# Changing a nanobody against a PEP-utilising enzyme mobile domain

The target is a PEP-utilising enzyme mobile domain-containing protein from the Terrabacteria group. Its binding site combines largely hydrophobic helical surfaces with neighbouring loops.

The target sequence, possibly a single domain of the protein: MPVRAEQQTGNTIKGLGASPGRVTATARVLRGPEDFGQMKQGDVLVAAITTPAWTPLFALAAAVVTDVGGPLSHSSIVAREYGVPAVLGTGVATHRIHSGDVITVDGSGGVVTLP

The starting binder, a 126-residue nanobody: QVQLQESGGGLVMTGGSLRLSCAVSGRTSSIILMAWFRQAPGKEREFVSGMLWDVGVTYSADSVKDRFTISRDKTKNTVYLQMNSLKPEDTAVYYCAAGTTRGYVRMDDPETYDYWGQGTQVTVSS

Modelled complex:
Amino acid sequence: MPVRAEQQTGNTIKGLGASPGRVTATARVLRGPEDFGQMKQGDVLVAAITTPAWTPLFALAAAVVTDVGGPLSHSSIVAREYGVPAVLGTGVATHRIHSGDVITVDGSGGVVTLP
Amino acid sequence: QVQLQESGGGLVMTGGSLRLSCAVSGRTSSIILMAWFRQAPGKEREFVSGMLWDVGVTYSADSVKDRFTISRDKTKNTVYLQMNSLKPEDTAVYYCAAGTTRGYVRMDDPETYDYWGQGTQVTVSS
């Protein structure tokens, strides 16, 4: 029996709704600073985890989705400060989402909808 | 609290190149975004190219993306616009702009930018 199977199947991903709002936009999966140049204004920033070095990218991000992150994480704090919708701590976002995918991020509900 | 001074404009022939400079002074640690805009007579101010100051992520308008490159030298607090393959339609006053507002912004929106230089004239002749 897969643990949390409803979070790992179908076209949705669940996580912590860390910052409210709903947006549909192109995903950009960034692995680290070497990928920052791929980010475009209005992309959904998708990462395993963010740190202070990532803060400038939040100015361009229509939403943020992470594998790791809780209520006091860097992603959570900055997303709320910037007013950017965020779904964090999904465990699977960087594996289920590919750069170029059009996804819907519901930061209020803690749900990401895949194509 | 941020001052911007453009230089490097002038007259250049079609097909030529020009590099604009924007000297940045004052409270530069507050800068999040830098951009170049341009305005031809009788037209609205148009976004040309912009960048996140700290991480060097850039974005250029489609009309110039293959010909113009924004860059910076943080040790000199200077932003550049390298303009290649210039055309008469590139003739305009070019402005350097700085944005300091924290939060999600649109890089191509002039209202994003809090500080503006005086502009430098670029004239491309046949």
């Amino acid at each position: 029996m897969p643990v949390r199977a409803e979070q790992q199947t179908g076209n949705t991903i669940k996580g912590l709704g860390a910052s409210p709002g709903r947006v549909t936009a192109t995903a950009r999966v960034l692995r680290g600073p070497e990928d920052f140049g791929q980010m475009k204004q209005g992309d959904v920033l998708v990462a395993a985890i963010t740190t202070p070095a990532w803060t400038p990218l939040f100015a361009l991000a229509a939403a943020v989705v992470t594998d790791v992150g809780g209520p006091l994480s860097h992603s959570s704090i900055v997303a709320r400060e910037y007013g950017v919708p965020a779904v964090l701590g999904t465990g699977v976002a960087t594996h289920r989402i590919h750069s170029g995918d059009v996804i819907t991020v519901d930061g209020s509900g803690g749900v990401v909808t895949l194509p | 609290q941020v001052q911007l001074q453009e230089s490097g404009g002038g007259l250049v022939m079609t097909g030529g190149s020009l590099r604009l400079s924007c000297a940045v002074s004052g409270r530069t640690s507050s800068i999040i975004l830098m951009a170049w805009f341009r305005q031809a007579p009788g037209k609205e101010r148009e976004f040309v190219s912009g960048m996140l100051w700290d991480v060097g992520v850039t974005y250029s308008a489609d009309s110039v993306k293959d010909r113009f490159t924004i860059s910076r030298d943080k040790t000199k607090n200077t932003v550049y616009l390298q303009m290649n393959s210039l055309k008469p339609e590139d003739t305009a006053v070019y402005y350097c702009a700085a944005g300091t507002t924290r939060g999600y912004v649109r890089m191509d929106d002039p209202e994003t930018y809090d500080y503006w230089g005086q502009g430098t004239q670029v004239t491309v002749s046949s």

All structures and binding effects here are computed, not measured. Numbering is sequential along each chain and follows no antibody scheme.

Initially, the binder's CDR2 loop rests on target Phe36, Pro56, Leu57 and Leu60, while CDR3 meets target Gln41, Ala59 through Ala62, and Tyr82. Each candidate is made from and compared with the current lead, which at first is the starting design.

## p.Tyr104Leu/p.Met107Leu

In CDR3, Tyr104 lies against target Leu60, Ala61 and Ala62. Binder Met107 touches target Leu60 and makes a backbone hydrogen bond to Gln41. Would leucines at both positions bind more weakly or more strongly?

Much more weakly, the prediction says. No reliable binding position emerges. Hydrophobicity alone seems insufficient, although either change could be responsible.

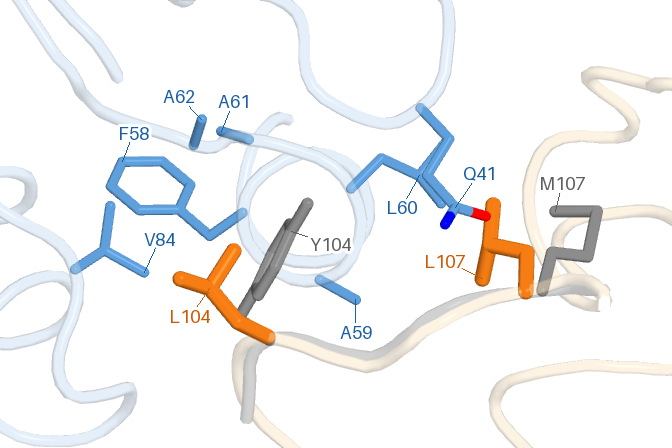
The p.Tyr104Leu/p.Met107Leu changes are laid onto the earlier pose, with old side chains gray, new ones orange and target residues, including Gln41 and Leu60, blue. Here and below, any dashes link polar atoms that lie close in one sampled model; some don't hold up in repeat predictions, and the text doesn't count them.

## p.Val105Gln/p.Arg106Leu

Binder Val105 shares a backbone-to-backbone hydrogen bond with target Ala59, and its neighbour Arg106 grazes target Gln41. Do glutamine and leucine here hurt or help?

They hurt predicted binding badly, leaving the binder's placement uncertain. Glutamine could make the same backbone bond, so the trouble probably lies in one or both side chains.

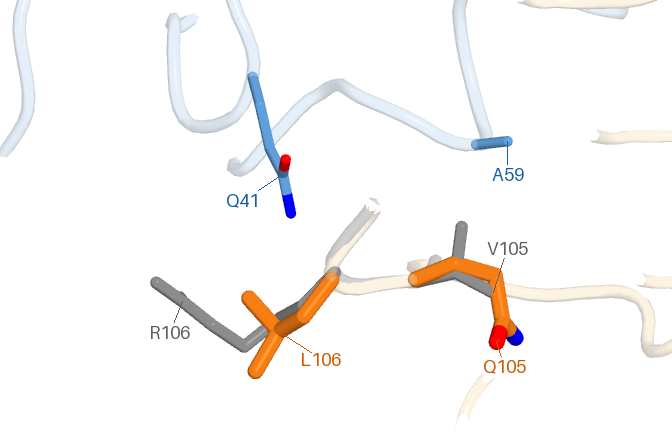
The p.Val105Gln/p.Arg106Leu changes appear with target Gln41 and Ala59.

## p.Arg102Ile/p.Pro110Glu

In CDR3, Arg102 leans on target Tyr82, while Pro110 has no lasting target contact. Which way does binding move with isoleucine and glutamate?

Nowhere; predicted binding stays about flat, and the changes are not kept. Ile102 still meets target Tyr82, whose backbone gains a hydrogen bond with that of binder Tyr104. Isoleucine may stand in for the hydrocarbon part of arginine.

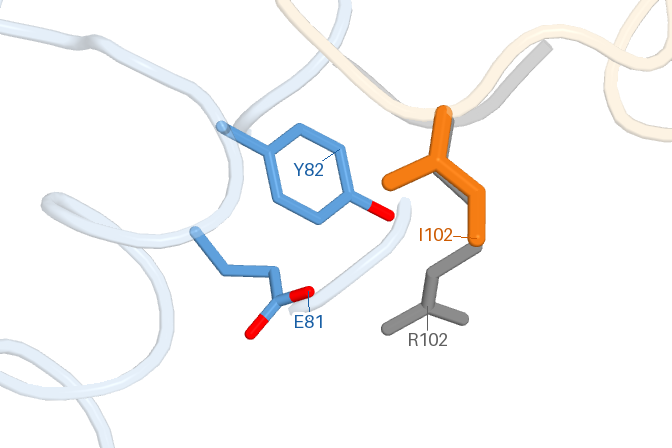
The p.Arg102Ile change appears with target Glu81 and Tyr82.

## p.Arg106Asn

Binder Arg106, which only brushes target Gln41, becomes the shorter, uncharged asparagine. Does this candidate at least match the current lead?

No, it is predicted to fall far short, with no convincing complex. The light contact does not explain so large a loss; arginine's charge or reach may support the loop.

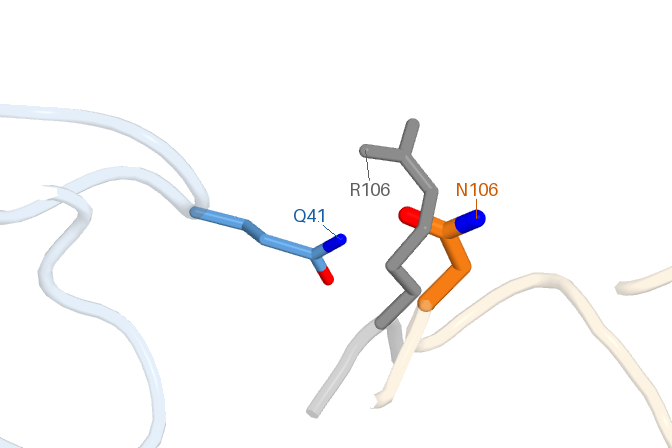
The p.Arg106Asn change is laid onto the earlier pose beside target Gln41.

## p.Gly103Ile/p.Tyr104Phe

Binder Gly103, skimming target Ala59 and Tyr82, gains a branched side chain. Binder Tyr104, against target Leu60 through Ala62, loses its hydroxyl. Is this a downgrade?

Yes, a large predicted downgrade, without a dependable docking arrangement. Branching near the backbone might distort CDR3, or the hydroxyl might matter; the pair cannot separate these explanations.

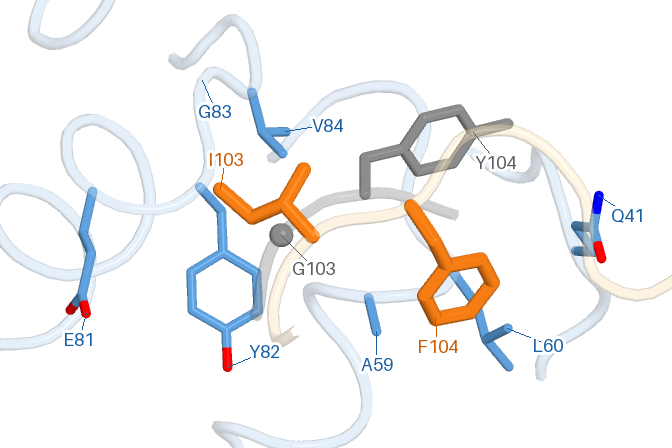
The p.Gly103Ile/p.Tyr104Phe changes are overlaid on the earlier pose near target Ala59, Leu60 and Tyr82.

## p.Thr101Pro

Thr101 in CDR3 makes no persistent target contact. Would a proline here bind more weakly or more strongly?

Probably neither; the two are modelled as roughly equal, and the current lead stays. Pro101 grazes target Tyr82, while binder Val55 loses its packing against target Pro56. The loop apparently tolerates proline's restricted backbone here.

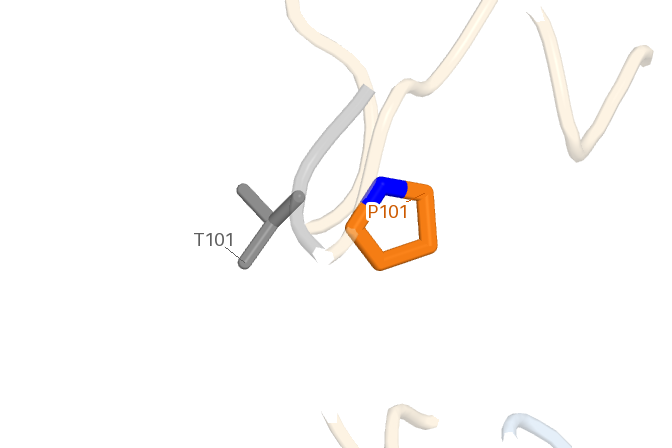
The p.Thr101Pro change is shown with no target residue near enough to draw.

## p.Tyr104Phe/p.Arg106Ser

Binder Tyr104 covers target Leu60 through Ala62, and binder Arg106 just reaches target Gln41. Do phenylalanine and serine hurt or help?

They hurt greatly in the prediction, which cannot place the binder reliably. Losing Arg106 may suffice, as p.Arg106Asn suggests, but phenylalanine's share is unknown.

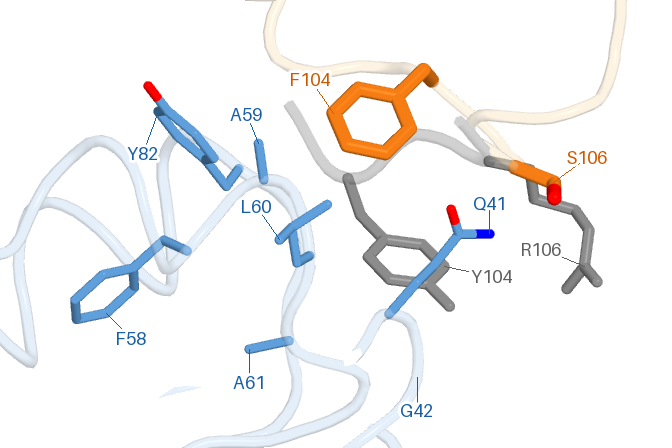
The p.Tyr104Phe/p.Arg106Ser changes are overlaid on the earlier pose near target Gln41, Leu60 and Ala61.

## p.Arg102Glu/p.Val105Thr

Binder Arg102, resting on target Tyr82, reverses its charge. Binder Val105, backbone-bonded to target Ala59, becomes the similarly shaped but polar threonine. Which way does binding move?

Sharply downward, as computed, and no credible pose remains. Glutamate might repel nearby target Glu81, or threonine might bring a hydroxyl into nonpolar surroundings. Neither effect is isolated.

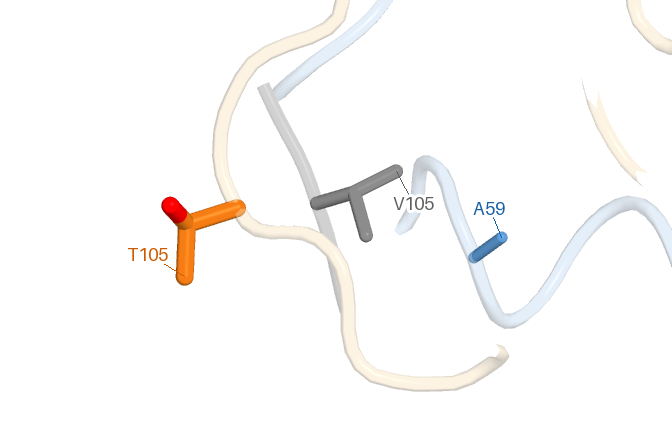
The p.Val105Thr change is laid onto the earlier pose beside target Ala59.

## p.Leu52Asp/p.Asp108Ser

Leu52 in CDR2 nestles against target Pro56, Leu57 and Leu60, whereas Asp108 in CDR3 has no regular target partner. Is a candidate with aspartate and serine at least as good as the current lead?

No, its expected binding is far poorer and its placement unresolved. Burying a charge on a hydrophobic patch is costly, making Asp52 the likelier cause, though Ser108 may contribute.

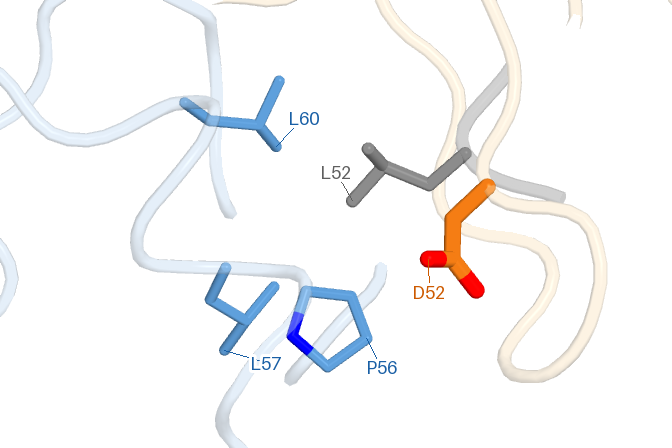
The p.Leu52Asp change appears with target Pro56, Leu57 and Leu60.

## p.Val57Gln

Val57 in CDR2 sits against target Phe36. Would glutamine make binding weaker or stronger?

Far weaker, by prediction, with no trustworthy bound arrangement. A longer side chain ending in a polar amide probably suits this oily surface less well than compact valine.

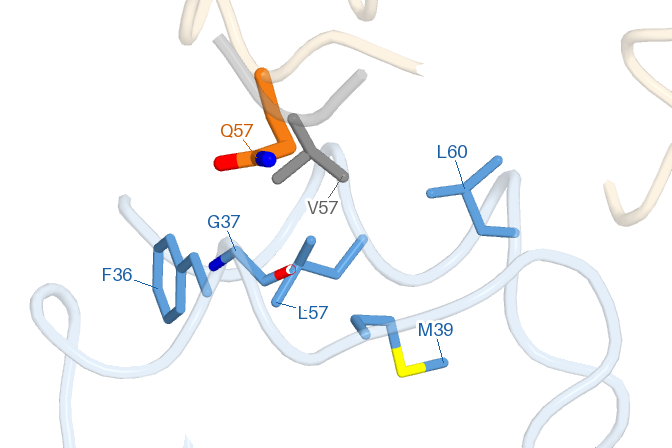
The p.Val57Gln change appears with target Phe36, Met39, Leu57 and Leu60.

## p.Asp54Val

Asp54 in CDR2 lightly touches target Pro56. Does a hydrophobic valine hurt or help?

It hurts modelled binding severely, and the complex becomes uncertain. Target contacts do not account for this. Aspartate often stabilises turns, so it may be shaping CDR2.

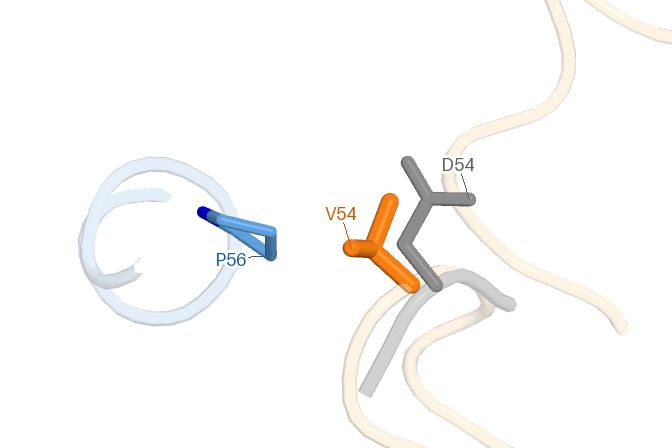
The p.Asp54Val change is laid onto the earlier pose beside target Pro56.

## p.Tyr104Lys/p.Asp108Glu

Binder Tyr104 presses against target Leu60, Ala61 and Ala62, while binder Asp108 holds no steady target contact. Which way does binding move with lysine and glutamate?

Upward, in the prediction, and this candidate becomes the current lead. Lys104 only skims target Ala59, Ala61, Ala62, Tyr82 and Val84. Binder Glu108 hydrogen-bonds to target Gln41, against which binder Met107 now also packs. Glutamate's extra carbon plausibly supplies the reach that aspartate lacks. The changes share the credit, but position 104 evidently can do without an aromatic ring in this combination.

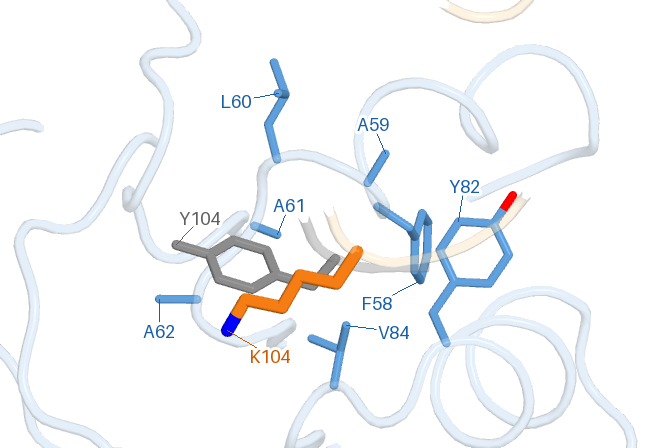
The p.Tyr104Lys change appears with target Phe58 through Ala62, Tyr82 and Val84.

## p.Ile31Val/p.Gly56Asn

Neither Ile31 in CDR1 nor Gly56 in CDR2 touches the target consistently. With valine and asparagine, does the candidate measure up to the current lead?

Yes, it is predicted to surpass it, and both changes carry forward. Val31 still lacks a steady contact, and Asn56 merely brushes target Gly37. These contacts leave the gain largely unexplained.

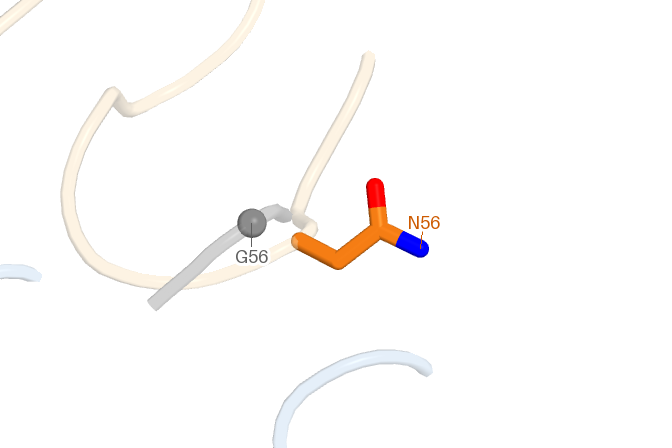
The p.Gly56Asn change is shown with no target residue near enough to draw.

## p.Glu108Ala

Binder Glu108 hydrogen-bonds to target Gln41. Does a candidate with alanine here at least equal the current lead?

No, its computed binding falls far short, so glutamate stays. Ala108 makes no lasting target contact. This single change suggests that the bond to Gln41 matters, although the lost charge could also play a part.

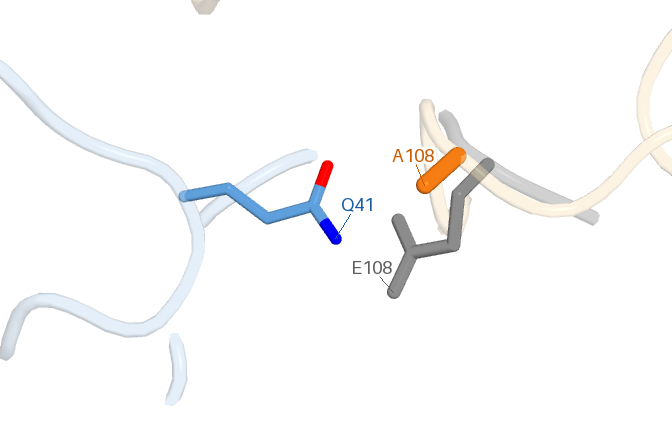
The p.Glu108Ala change appears with target Gln41.

## p.Gly103Arg

Binder Gly103, in light contact with target Ala59 and Tyr82, becomes a long, positively charged arginine. Should this count as a downgrade?

No, it is a predicted upgrade and is kept. Arg103 retains the same faint contacts, but binder Arg102 now packs against target Glu81, and binder Lys104 gains a backbone-to-backbone hydrogen bond with target Tyr82. The benefit may therefore be indirect, through better seating of the loop.

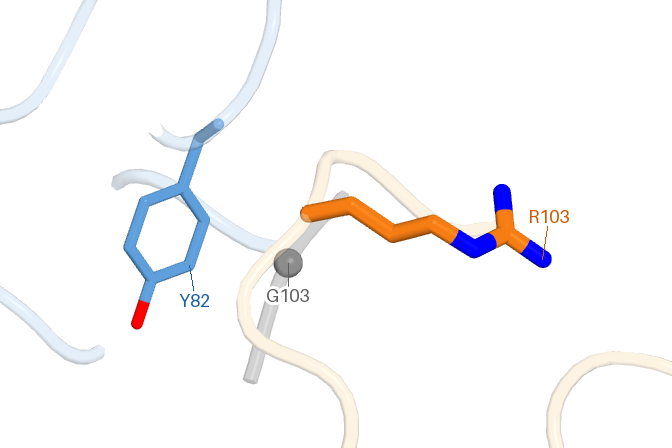
The p.Gly103Arg change appears with target Tyr82.

## p.Ile31Val/p.Gly56Asn/p.Gly103Arg/p.Tyr104Lys/p.Asp108Glu

The best design overall combines these five changes. It is predicted to bind far better than the start, with a confidently modelled interface.

Its sequence: QVQLQESGGGLVMTGGSLRLSCAVSGRTSSVILMAWFRQAPGKEREFVSGMLWDVNVTYSADSVKDRFTISRDKTKNTVYLQMNSLKPEDTAVYYCAAGTTRRKVRMEDPETYDYWGQGTQVTVSS

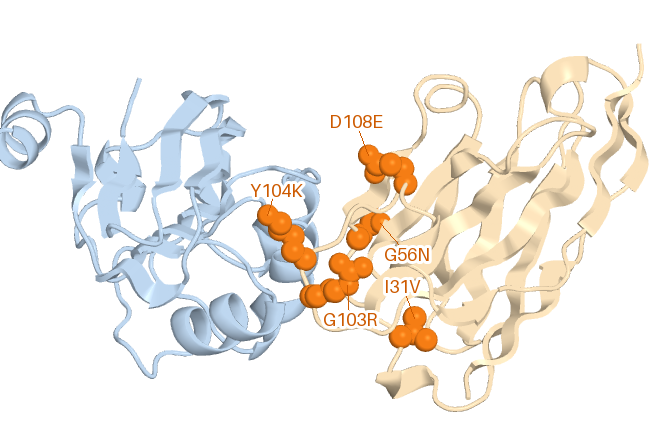
The whole final complex shows the target in pale blue, the binder in pale orange and side chains differing from the start as orange spheres.

## What this target wants from a binder

In CDR2, the predictions favor nonpolar side chains on the target's hydrophobic patch. In the final model, binder Leu52 covers target Pro56, Leu57 and Leu60; binder Val55 meets target Phe36 and Pro56; and binder Val57 meets target Met39 and Leu60.

In CDR3, they favor a loop anchored by backbone hydrogen bonds, from binder Lys104, Val105 and Met107 to target Tyr82, Ala59 and Gln41, respectively. These residues also offer nonpolar surface for packing against target Val84, Ala59 and Leu60. Target Gln41 appears central: binder Arg106 and Met107 lie against it, and binder position 108 does best with glutamate, long enough to hydrogen-bond to it. Binder Arg102 rests on target Tyr82 and forms a salt bridge with target Glu81, though isoleucine is tolerated in an earlier pair. Arginine is also favored over glycine at binder position 103.

The predictions argue against polar or charged replacements at binder position 57 and probably 52, and against trimming Glu108 to alanine. They also favor keeping binder Asp54 and Arg106, whose faint starting contacts understate the predicted cost of replacing them.